# Fitting a nanobody to a family 43 glycosyl hydrolase

How can a binder cover a surface where acidic groups lie among aromatic rings and exposed backbone? Burying nonpolar surface is generally favorable, but polar groups pay a price when they lose their surrounding water. This loop-rich site on a glycosyl hydrolase family 43 protein from leotiomyceta presents both kinds of chemistry.

Target sequence: MNASTGGATPWDTYSYAGQLTNEWSIDGSVLRFNNYGNWLMFSCFHGVQYQSICIQKLSDSYTSLTGSIYVISQPTLAFERNGTPVNEAPTALYFNGKTHVAYAASYCWTPNYCMGLLTWDGTTTPHLASAWSKNNGCVFSSANGNYGPASNGFFQSPDTKETWLVYHATSNSAGACDDSRYTMVQPVTANSNGGPSFGIPAPFSQSFKEPTR

Starting nanobody: QVQLVESGGGSVQAGGSLRLSCAASGSIRRFYNVGWFRQAPGKEREGVAALFIRYRSTYYADSVKGRFTVSLDNAKNTVYLQMNSLKPEDTALYYCAASRGPLRDQLDPEKYDYWGQGTQVTVSA

This is the structural model for those sequences.
């Protein structure tokens, strides 16, 4: 199963996060913990020079934000600094009992735009940056004519046995941040330690079986 | 409906400074790029400085690098152009413009969707 769409820039589906806070914010999504409640996760400039990933606690009613804004990731590694240092478009991934955050890294007008991954340690208060380990490189990057692939999200199959990646990419080998980006889907598998494995972007000619029921 | 309104123009002696403001009728955050452009009499409109809003990345024409600074004040919903060390060659009508989509070349006036009416900057020798 393949998907494509016009107008699929990194911002097209995430423009609203800032209306729940008085600060600069975009790319809002929800990050949930069993023992630490629910958090709005978003792209931010809270006390930092470059676009970074923040969380702020959601009220129990999900209608307001409480407490401070916390920066959980900044674009400090080489793979995140191509063109302009960027961490953006964070999306939660719950996989084999672990909590991850997938995000887009580097300048979206380069083919180095790629997906990075944070993993929560499972115990430390999640608003602390030290609670998260960052993969030292892209976990999903340009291949097979699909350039600058970045996550817009994940979904589970109807029977909940499979996890699928939804991402945007462009066929422009120089990268693109405009409506030339299209939406693709492909399954997520487990690596040998049980963590998520994303492989590489599949070529347009590849088909996937429908998600399991 | 989008409206962009420039202000802060005027006359100044060479070496002086001016700060231009660009205010938007709606949220400035809905635009991908905001740029400053200028047009002297008999010349083509040219890009001066631009801001890629999402990343707060800034871009400058070579003729103004080191002298001009573009910035965003999100609380005031305003983009500024700080112009220092002004030269007579900077005399022009200055326009603010915004794009609905992200731009590869942030200083290309042909790629911008919304335009203000302009504010005059005159730099005397």
């Amino acid at each position: 199963m393949n998907a494509s769409t016009g107008g699929a820039t990194p911002w097209d589906t995430y423009s609203y996060a800032g209306q729940l806070t008085n600060e600069w914010s975009i790319d809002g999504s929800v990050l949930r913990f069993n023992n630490y409640g629910n958090w709005l996760m978003f792209s931010c400039f809270h006390g930092v020079q470059y676009q970074s990933i923040c969380i702020q606690k959601l009220s129990d009613s999900y209608t307001s934000l409480t407490g401070s804004i916390y920066v959980i990731s900044q674009p400090t590694l080489a793979f995140e600094r191509n063109g302009t240092p960027v961490n953006e478009a964070p999306t939660a991934l719950y996989f084999n009992g672990k909590t991850h955050v997938a995000y887009a890294a580097s300048y979206c007008w380069t083919p180095n735009y790629c997906m990075g991954l944070l993993t929560w340690d499972g115990t430390t208060t999640p608003h602390l940056a030290s609670a998260w380990s960052k993969n030292n490189g892209c976990v999903f990057s340009s291949a097979n004519g699909n350039y600058g692939p970045a996550s817009n999200g994940f979904f589970q199959s109807p029977d909940t046995k499979e996890t699928w990646l939804v991402y945007h990419a462009t066929s422009n080998s120089a990268g693109a941040c405009d409506d030339s980006r299209y939406t693709m889907v492909q399954p997520v598998t487990a690596n040998s330690n049980g963590g998520p494995s994303f492989g590489i972007p599949a070529p347009f000619s590849q088909s996937f079986k429908e998600p399991t029921r | 409906q989008v409206q962009l309104v420039e202000s802060g123009g005027g006359s100044v002696q060479a070496g002086g400074s001016l700060r231009l403001s660009c205010a938007a009728s709606g949220s400035i955050r809905r635009f991908y790029n905001v740029g400053w452009f200028r047009q002297a009499p008999g010349k083509e409109r040219e890009g001066v400085a631009a801001l890629f809003i999402r990343y707060r990345s800034t871009y400058y024409a070579d003729s103004v690098k080191g002298r001009f600074t573009v910035s965003l004040d999100n609380a005031k919903n305003t983009v500024y152009l700080q112009m220092n060390s002004l030269k007579p060659e900077d005399t022009a009508l200055y326009y603010c413009a915004a794009s609905r989509g992200p731009l590869r070349d942030q200083l290309d006036p042909e790629k911008y969707d919304y335009w203000g009416q302009g504010t005059q900057v005159t730099v005397s020798a």

All structures and outcomes described here are model predictions, and none is an experimental measurement. Each design is made from the best design so far and compared with it. Residues are numbered sequentially along each chain, with no antibody numbering scheme, and mutations are always in the binder.

## CDR2 and the target's acidic residues

What happens when R54Y and Y55V are made together in CDR2? The pair is predicted to be severely damaging. In the starting binder, R54 forms salt bridges with target D27 and E88, while Y55 hydrogen bonds to E88 and rests against target V86, Y107 and C108. The mutant cannot be placed reliably, plausibly because it lacks both the charge at 54 and the ring at 55.

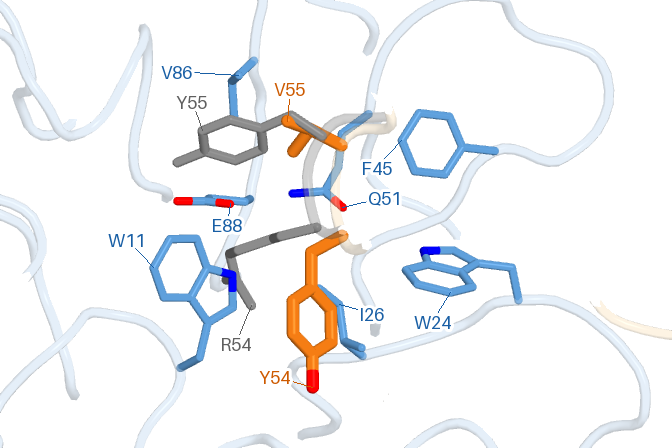
R54Y and Y55V laid onto the earlier pose near target I26, V86 and E88, with old side chains gray, new ones orange and target residues blue. Here and below, any dashes link polar atoms that lie close in one sampled model; some don't hold up in repeat predictions, and the text doesn't count them.

How does R54H fare alongside R104D in CDR3? Predicted binding is weaker. The nanobody adopts a different pose, with H54 against target W24 and F45 and the salt bridges gone. Binder D104 still touches target W109 but lacks arginine's hydrogen bond to the backbone of target G175. Removing positive charge near an acidic surface may be costly at either position.

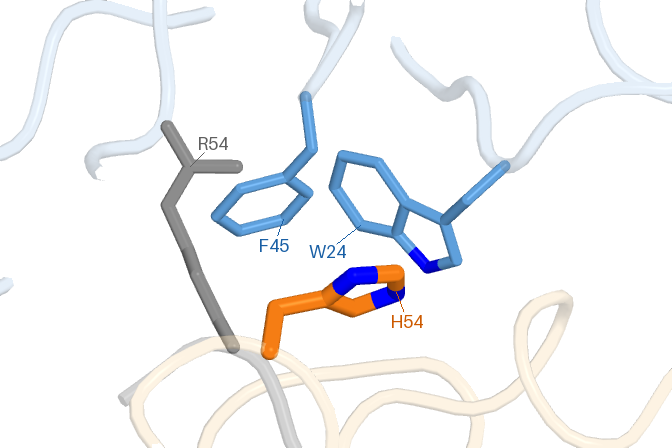
R54H beside target W24 and F45, with the old binder laid onto the new pose.

## CDR1, CDR3 and the surface around target W109

What do Y32F in CDR1 and P102S in CDR3 do? They give a better predicted binder, and both are carried forward. Proline simply lies against target C177, whereas serine touches target W109 as well and hydrogen bonds to W109 and the C177 backbone. Neither ring at binder position 32 makes a steady contact at this stage. The new hydrogen bonds are a likely explanation, although the mutations are not tested separately.

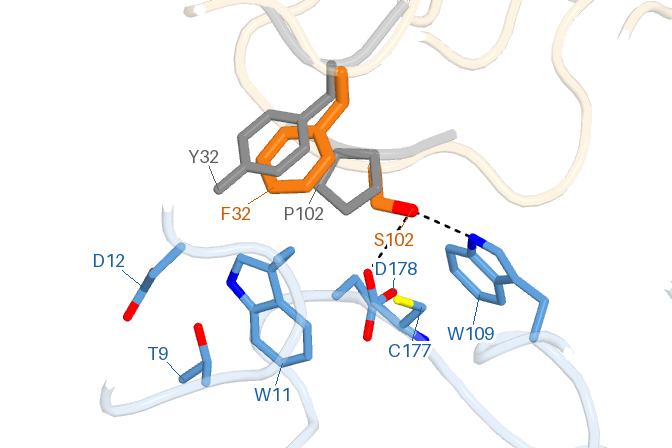
Y32F and P102S with target W11, W109, C177 and D178.

## CDR2 along target F45, T84 and Y107

Can the CDR2 ring move along by one position, through Y55V and R56F? Predicted binding becomes much weaker. Binder Y55 had been lying among target T84, V86, E88, Y107 and C108, with binder R56 against target F45. No dependable pose emerges for this design, suggesting that a neighboring phenylalanine cannot stand in for the tyrosine.

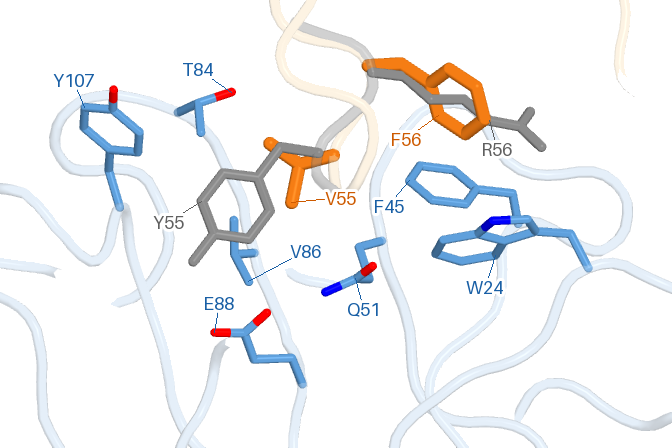
Y55V and R56F laid onto the earlier pose, near target F45, V86, E88 and Y107.

What does Y55P do alone? It is predicted to be highly deleterious. Proline has neither the ring that covers target V86, Y107 and C108 nor the hydroxyl to offer target E88, and it also restricts the loop's backbone. With no convincing pose to inspect, these possible causes cannot be told apart.

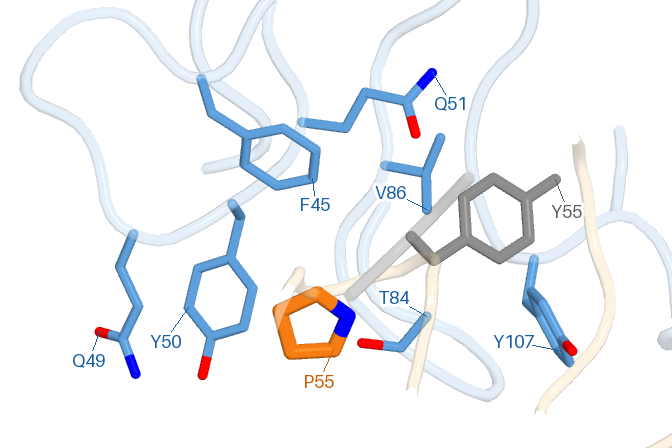
Y55P among target Q51, T84, V86 and Y107.

How do S57L in CDR2 and G101R in CDR3 compare with the best design so far? The combination is predicted to be advantageous, and both mutations are kept. Serine had no lasting contact, but leucine reaches target T84 and Y107, while binder Y55 lets go of T84. Leucine plausibly helps by burying more nonpolar surface. Position 101 has no steady partner before or after, so contacts cannot reveal its share.

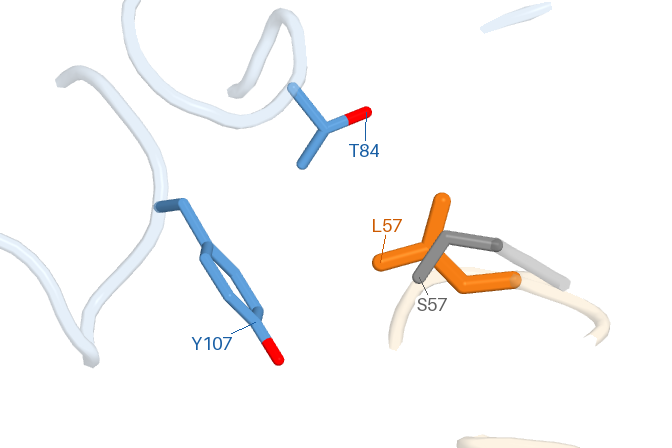
S57L next to target T84 and Y107.

## CDR1 and CDR2 between target W24 and E88

What is the effect of R54Y by itself? The design is a poorer predicted binder. Tyrosine hydrogen bonds to target Q51 and E88, and binder Y55 gains a contact with Q51. However, the salt bridges disappear, and binder R29 and I53 both leave target W24. Neutral hydrogen bonds appear to be an incomplete substitute for a charge beside the carboxylates.

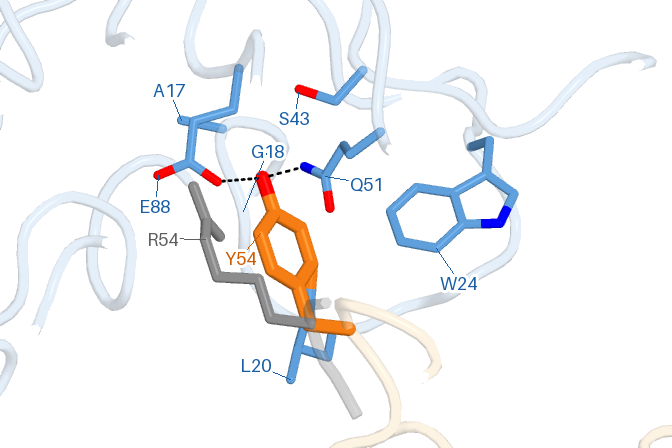
R54Y with target W24, S43, Q51 and E88.

What follows from pairing R29H in CDR1 with Y55F? Predicted binding is far weaker. The pose shifts, yet binder H29 stays against target W24 and binder F55 keeps tyrosine's neighbors. What goes missing is hydrogen bonding, from position 29 to the backbone of target S25 and from position 55 to target E88. Covering a carboxylate while removing its hydroxyl partner could be expensive, though R29H may share the blame.

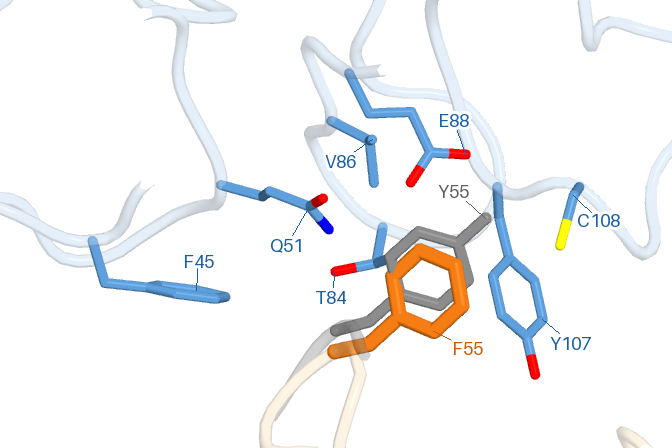
Y55F surrounded by target V86, E88, Y107 and C108.

How does CDR2 respond to R54L with R56K? This pair is predicted to be very damaging, and the nanobody finds no reliable placement. Leucine cannot reproduce the salt bridges to target D27 and E88. Lysine keeps the charge at 56, where arginine lay against target F45, so it is chemically the milder mutation, but its own effect is unknown.

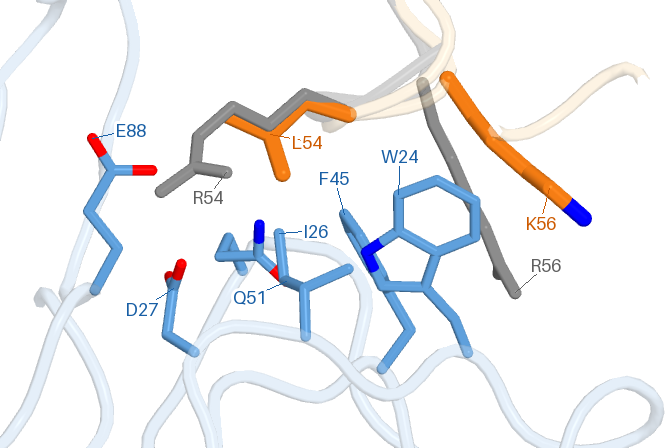
R54L and R56K laid onto the earlier pose, near target D27, F45 and E88.

What if isoleucine replaces arginine in both loops, as R29I and R56I? The result is weaker predicted binding. Binder I29 only grazes target Y14, giving up target W24 and the backbone bond to S25. Binder I56 keeps target F45 and adds W24, and binder R54 settles against target E88, but binder I53 loses W24. The added packing apparently fails to repay the losses.

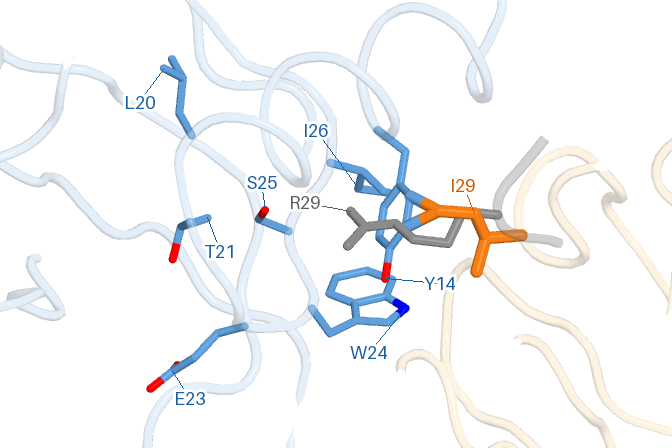
R29I near target Y14, W24 and S25.

Where do R54P and L57T lead? They produce a much poorer predicted binder, whose position on the target is uncertain. Proline removes the charge facing target D27 and E88 and may distort CDR2, whose backbone at 54 had been hydrogen bonded to target Q51. Threonine also offers less nonpolar surface than leucine for target T84 and Y107.

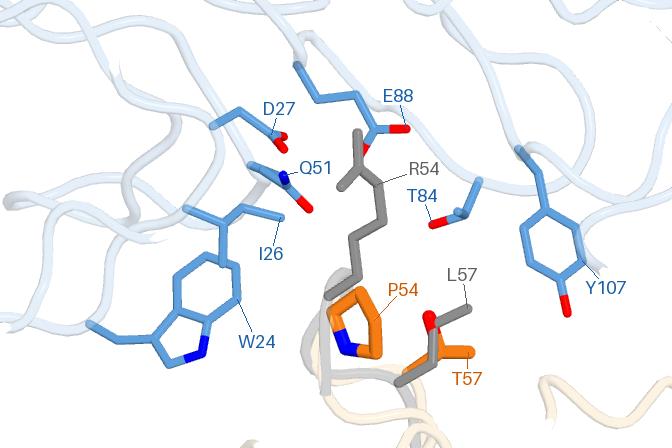
R54P and L57T with target D27, T84, E88 and Y107.

## Around the ring of target Y107

What does Q106P do in CDR3? It is predicted to be roughly neutral and is not carried forward. Binder Q106 hydrogen bonds to target Y107 in the starting design, but only brushes it in the best design so far. Proline makes no steady contact, and there seems to be little to lose.

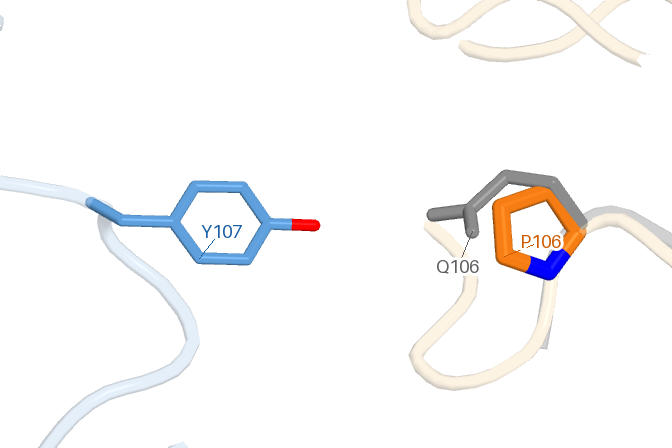
Q106P beside target Y107.

And what about Y59K in CDR2? This mutation is predicted to be beneficial and joins the best design so far. Tyrosine had a hydrogen bond to target Y107, while lysine has no persistent partner, so the contacts do not explain the gain. Longer-range attraction to the acidic site is one possibility.

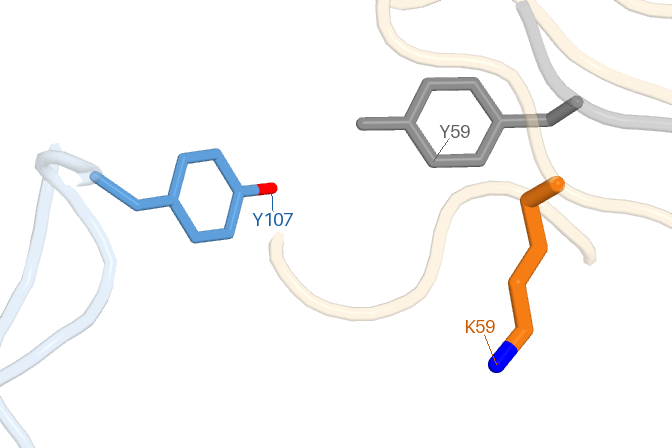
Y59K beside target Y107.

## From target D27 and E88 across to W109

How does a small polar side chain fare, in R54T? Predicted binding is weaker. Binder R54 now lies against target W11 and I26 while bridging to D27 and E88. In a shifted pose, threonine touches target Y14, W24 and I26 but engages neither acid, probably because it is short and uncharged.

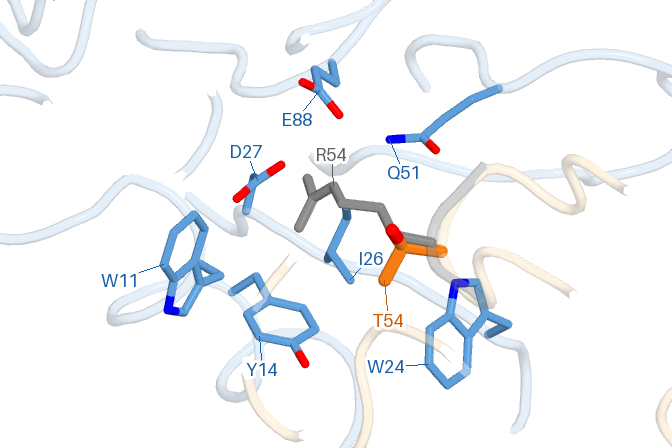
R54T among target Y14, W24, I26, D27 and E88.

What comes of combining R54K with the reversion S102P? The design is a poorer predicted binder. Lysine keeps target I26 and the salt bridge to E88 but loses D27 and W11, as the pose shifts and binder Y55 picks up target Q51. Proline retains only its contact with target C177, without serine's hydrogen bonds. Arginine's broad guanidinium group may span the acids better than lysine's amine, but either mutation could account for the decline.

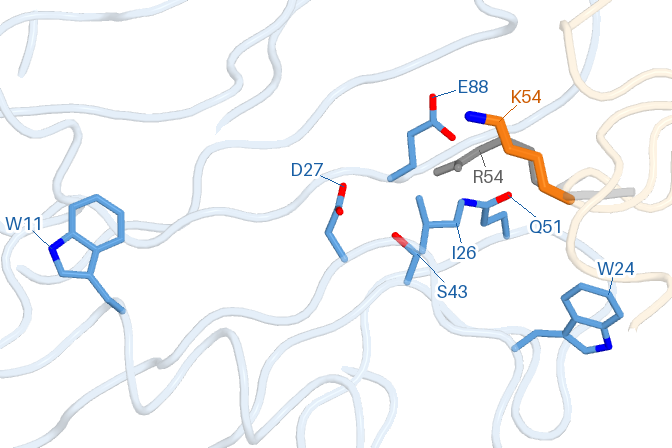
R54K with target W11, I26, D27 and E88.

What happens with F32I in CDR1 and Y55W in CDR2? Together they are predicted to be strongly deleterious, leaving no trustworthy pose. By this stage binder F32 rests against target W11, a contact that isoleucine may not maintain. Tryptophan is bulkier than tyrosine and holds its hydrogen bond donor elsewhere, so it may fit poorly between target V86, E88 and Y107.

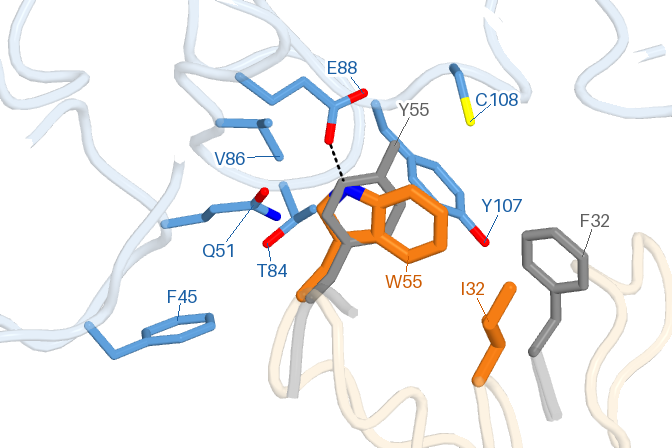
The Y55W and F32I design, with target V86, E88, Y107 and C108.

How does S102V alone affect the design? Predicted binding is much weaker. Valine still touches target W109 and C177, but the hydrogen bonds to them are lost. Elsewhere, binder Q106 regains its bond to target Y107 and binder L57 leaves target T84. The missing hydroxyl probably matters, but the design containing S102P also lacks it and suffers less, so valine's branched shape may add a penalty.

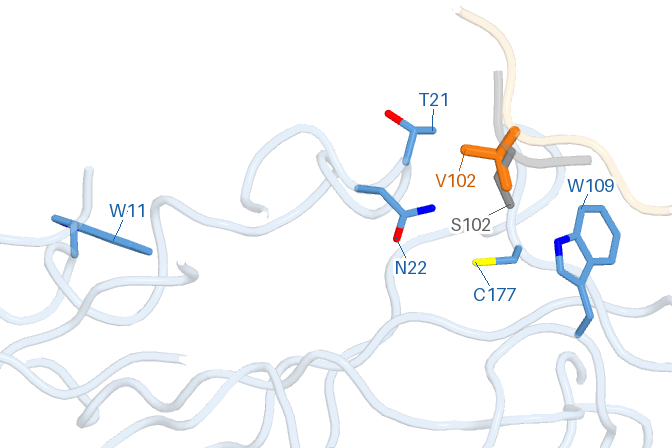
S102V near target W11, W109 and C177.

What does a positive charge at position 55, through Y55R, bring? It is predicted to be severely damaging, and no credible pose is found. Arginine could in principle pair with target E88, but it lacks the ring that tyrosine sets against target V86, Y107 and C108. Charge alone seems insufficient here.

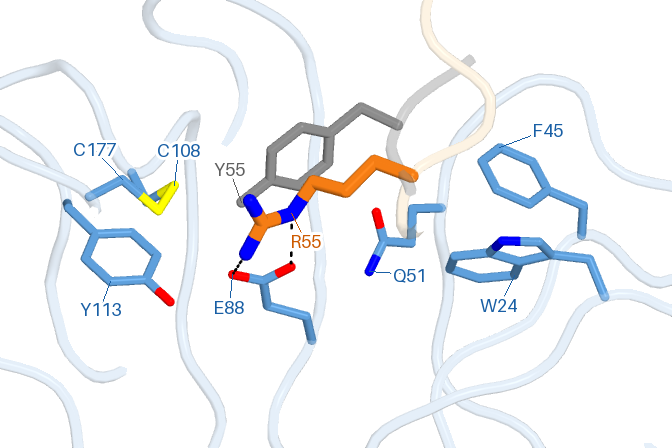
Y55R with target F45, Q51, E88 and C108.

## The whole interface

The best design overall carries Y32F, S57L, Y59K, G101R and P102S. It is a far better predicted binder than the starting nanobody, and its interface is modelled with confidence.

Its sequence: QVQLVESGGGSVQAGGSLRLSCAASGSIRRFFNVGWFRQAPGKEREGVAALFIRYRLTKYADSVKGRFTVSLDNAKNTVYLQMNSLKPEDTALYYCAASRRSLRDQLDPEKYDYWGQGTQVTVSA

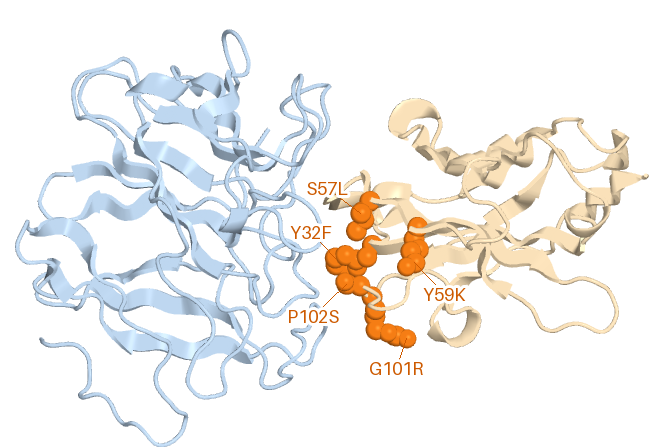
The final complex, with the target pale blue, the binder pale orange and the side chains that differ from the start as orange spheres.

The predictions favor a binder anchored by CDR2. Position 54 does best as arginine, which reaches both target D27 and E88. Position 55 does best as tyrosine, with a ring for target V86, Y107 and C108 and a hydroxyl for E88. In CDR3, position 102 favors the small, polar serine, hydrogen bonded to target W109 and the C177 backbone.

Supporting positions are less certain, because their mutations come only in pairs. The favored design has leucine at 57 against target T84 and Y107, phenylalanine at 32 against target W11, and arginines at 29, 56 and 104 against target W24, F45 and W109, respectively. Hydrogen bonds to target Y107 appear dispensable, since binder position 59 does better as lysine and 106 tolerates proline.

The predictions argue against replacing binder R54 or Y55, even with similar residues, and against trading the polar contacts at 54, 55 or 102 for nonpolar packing alone.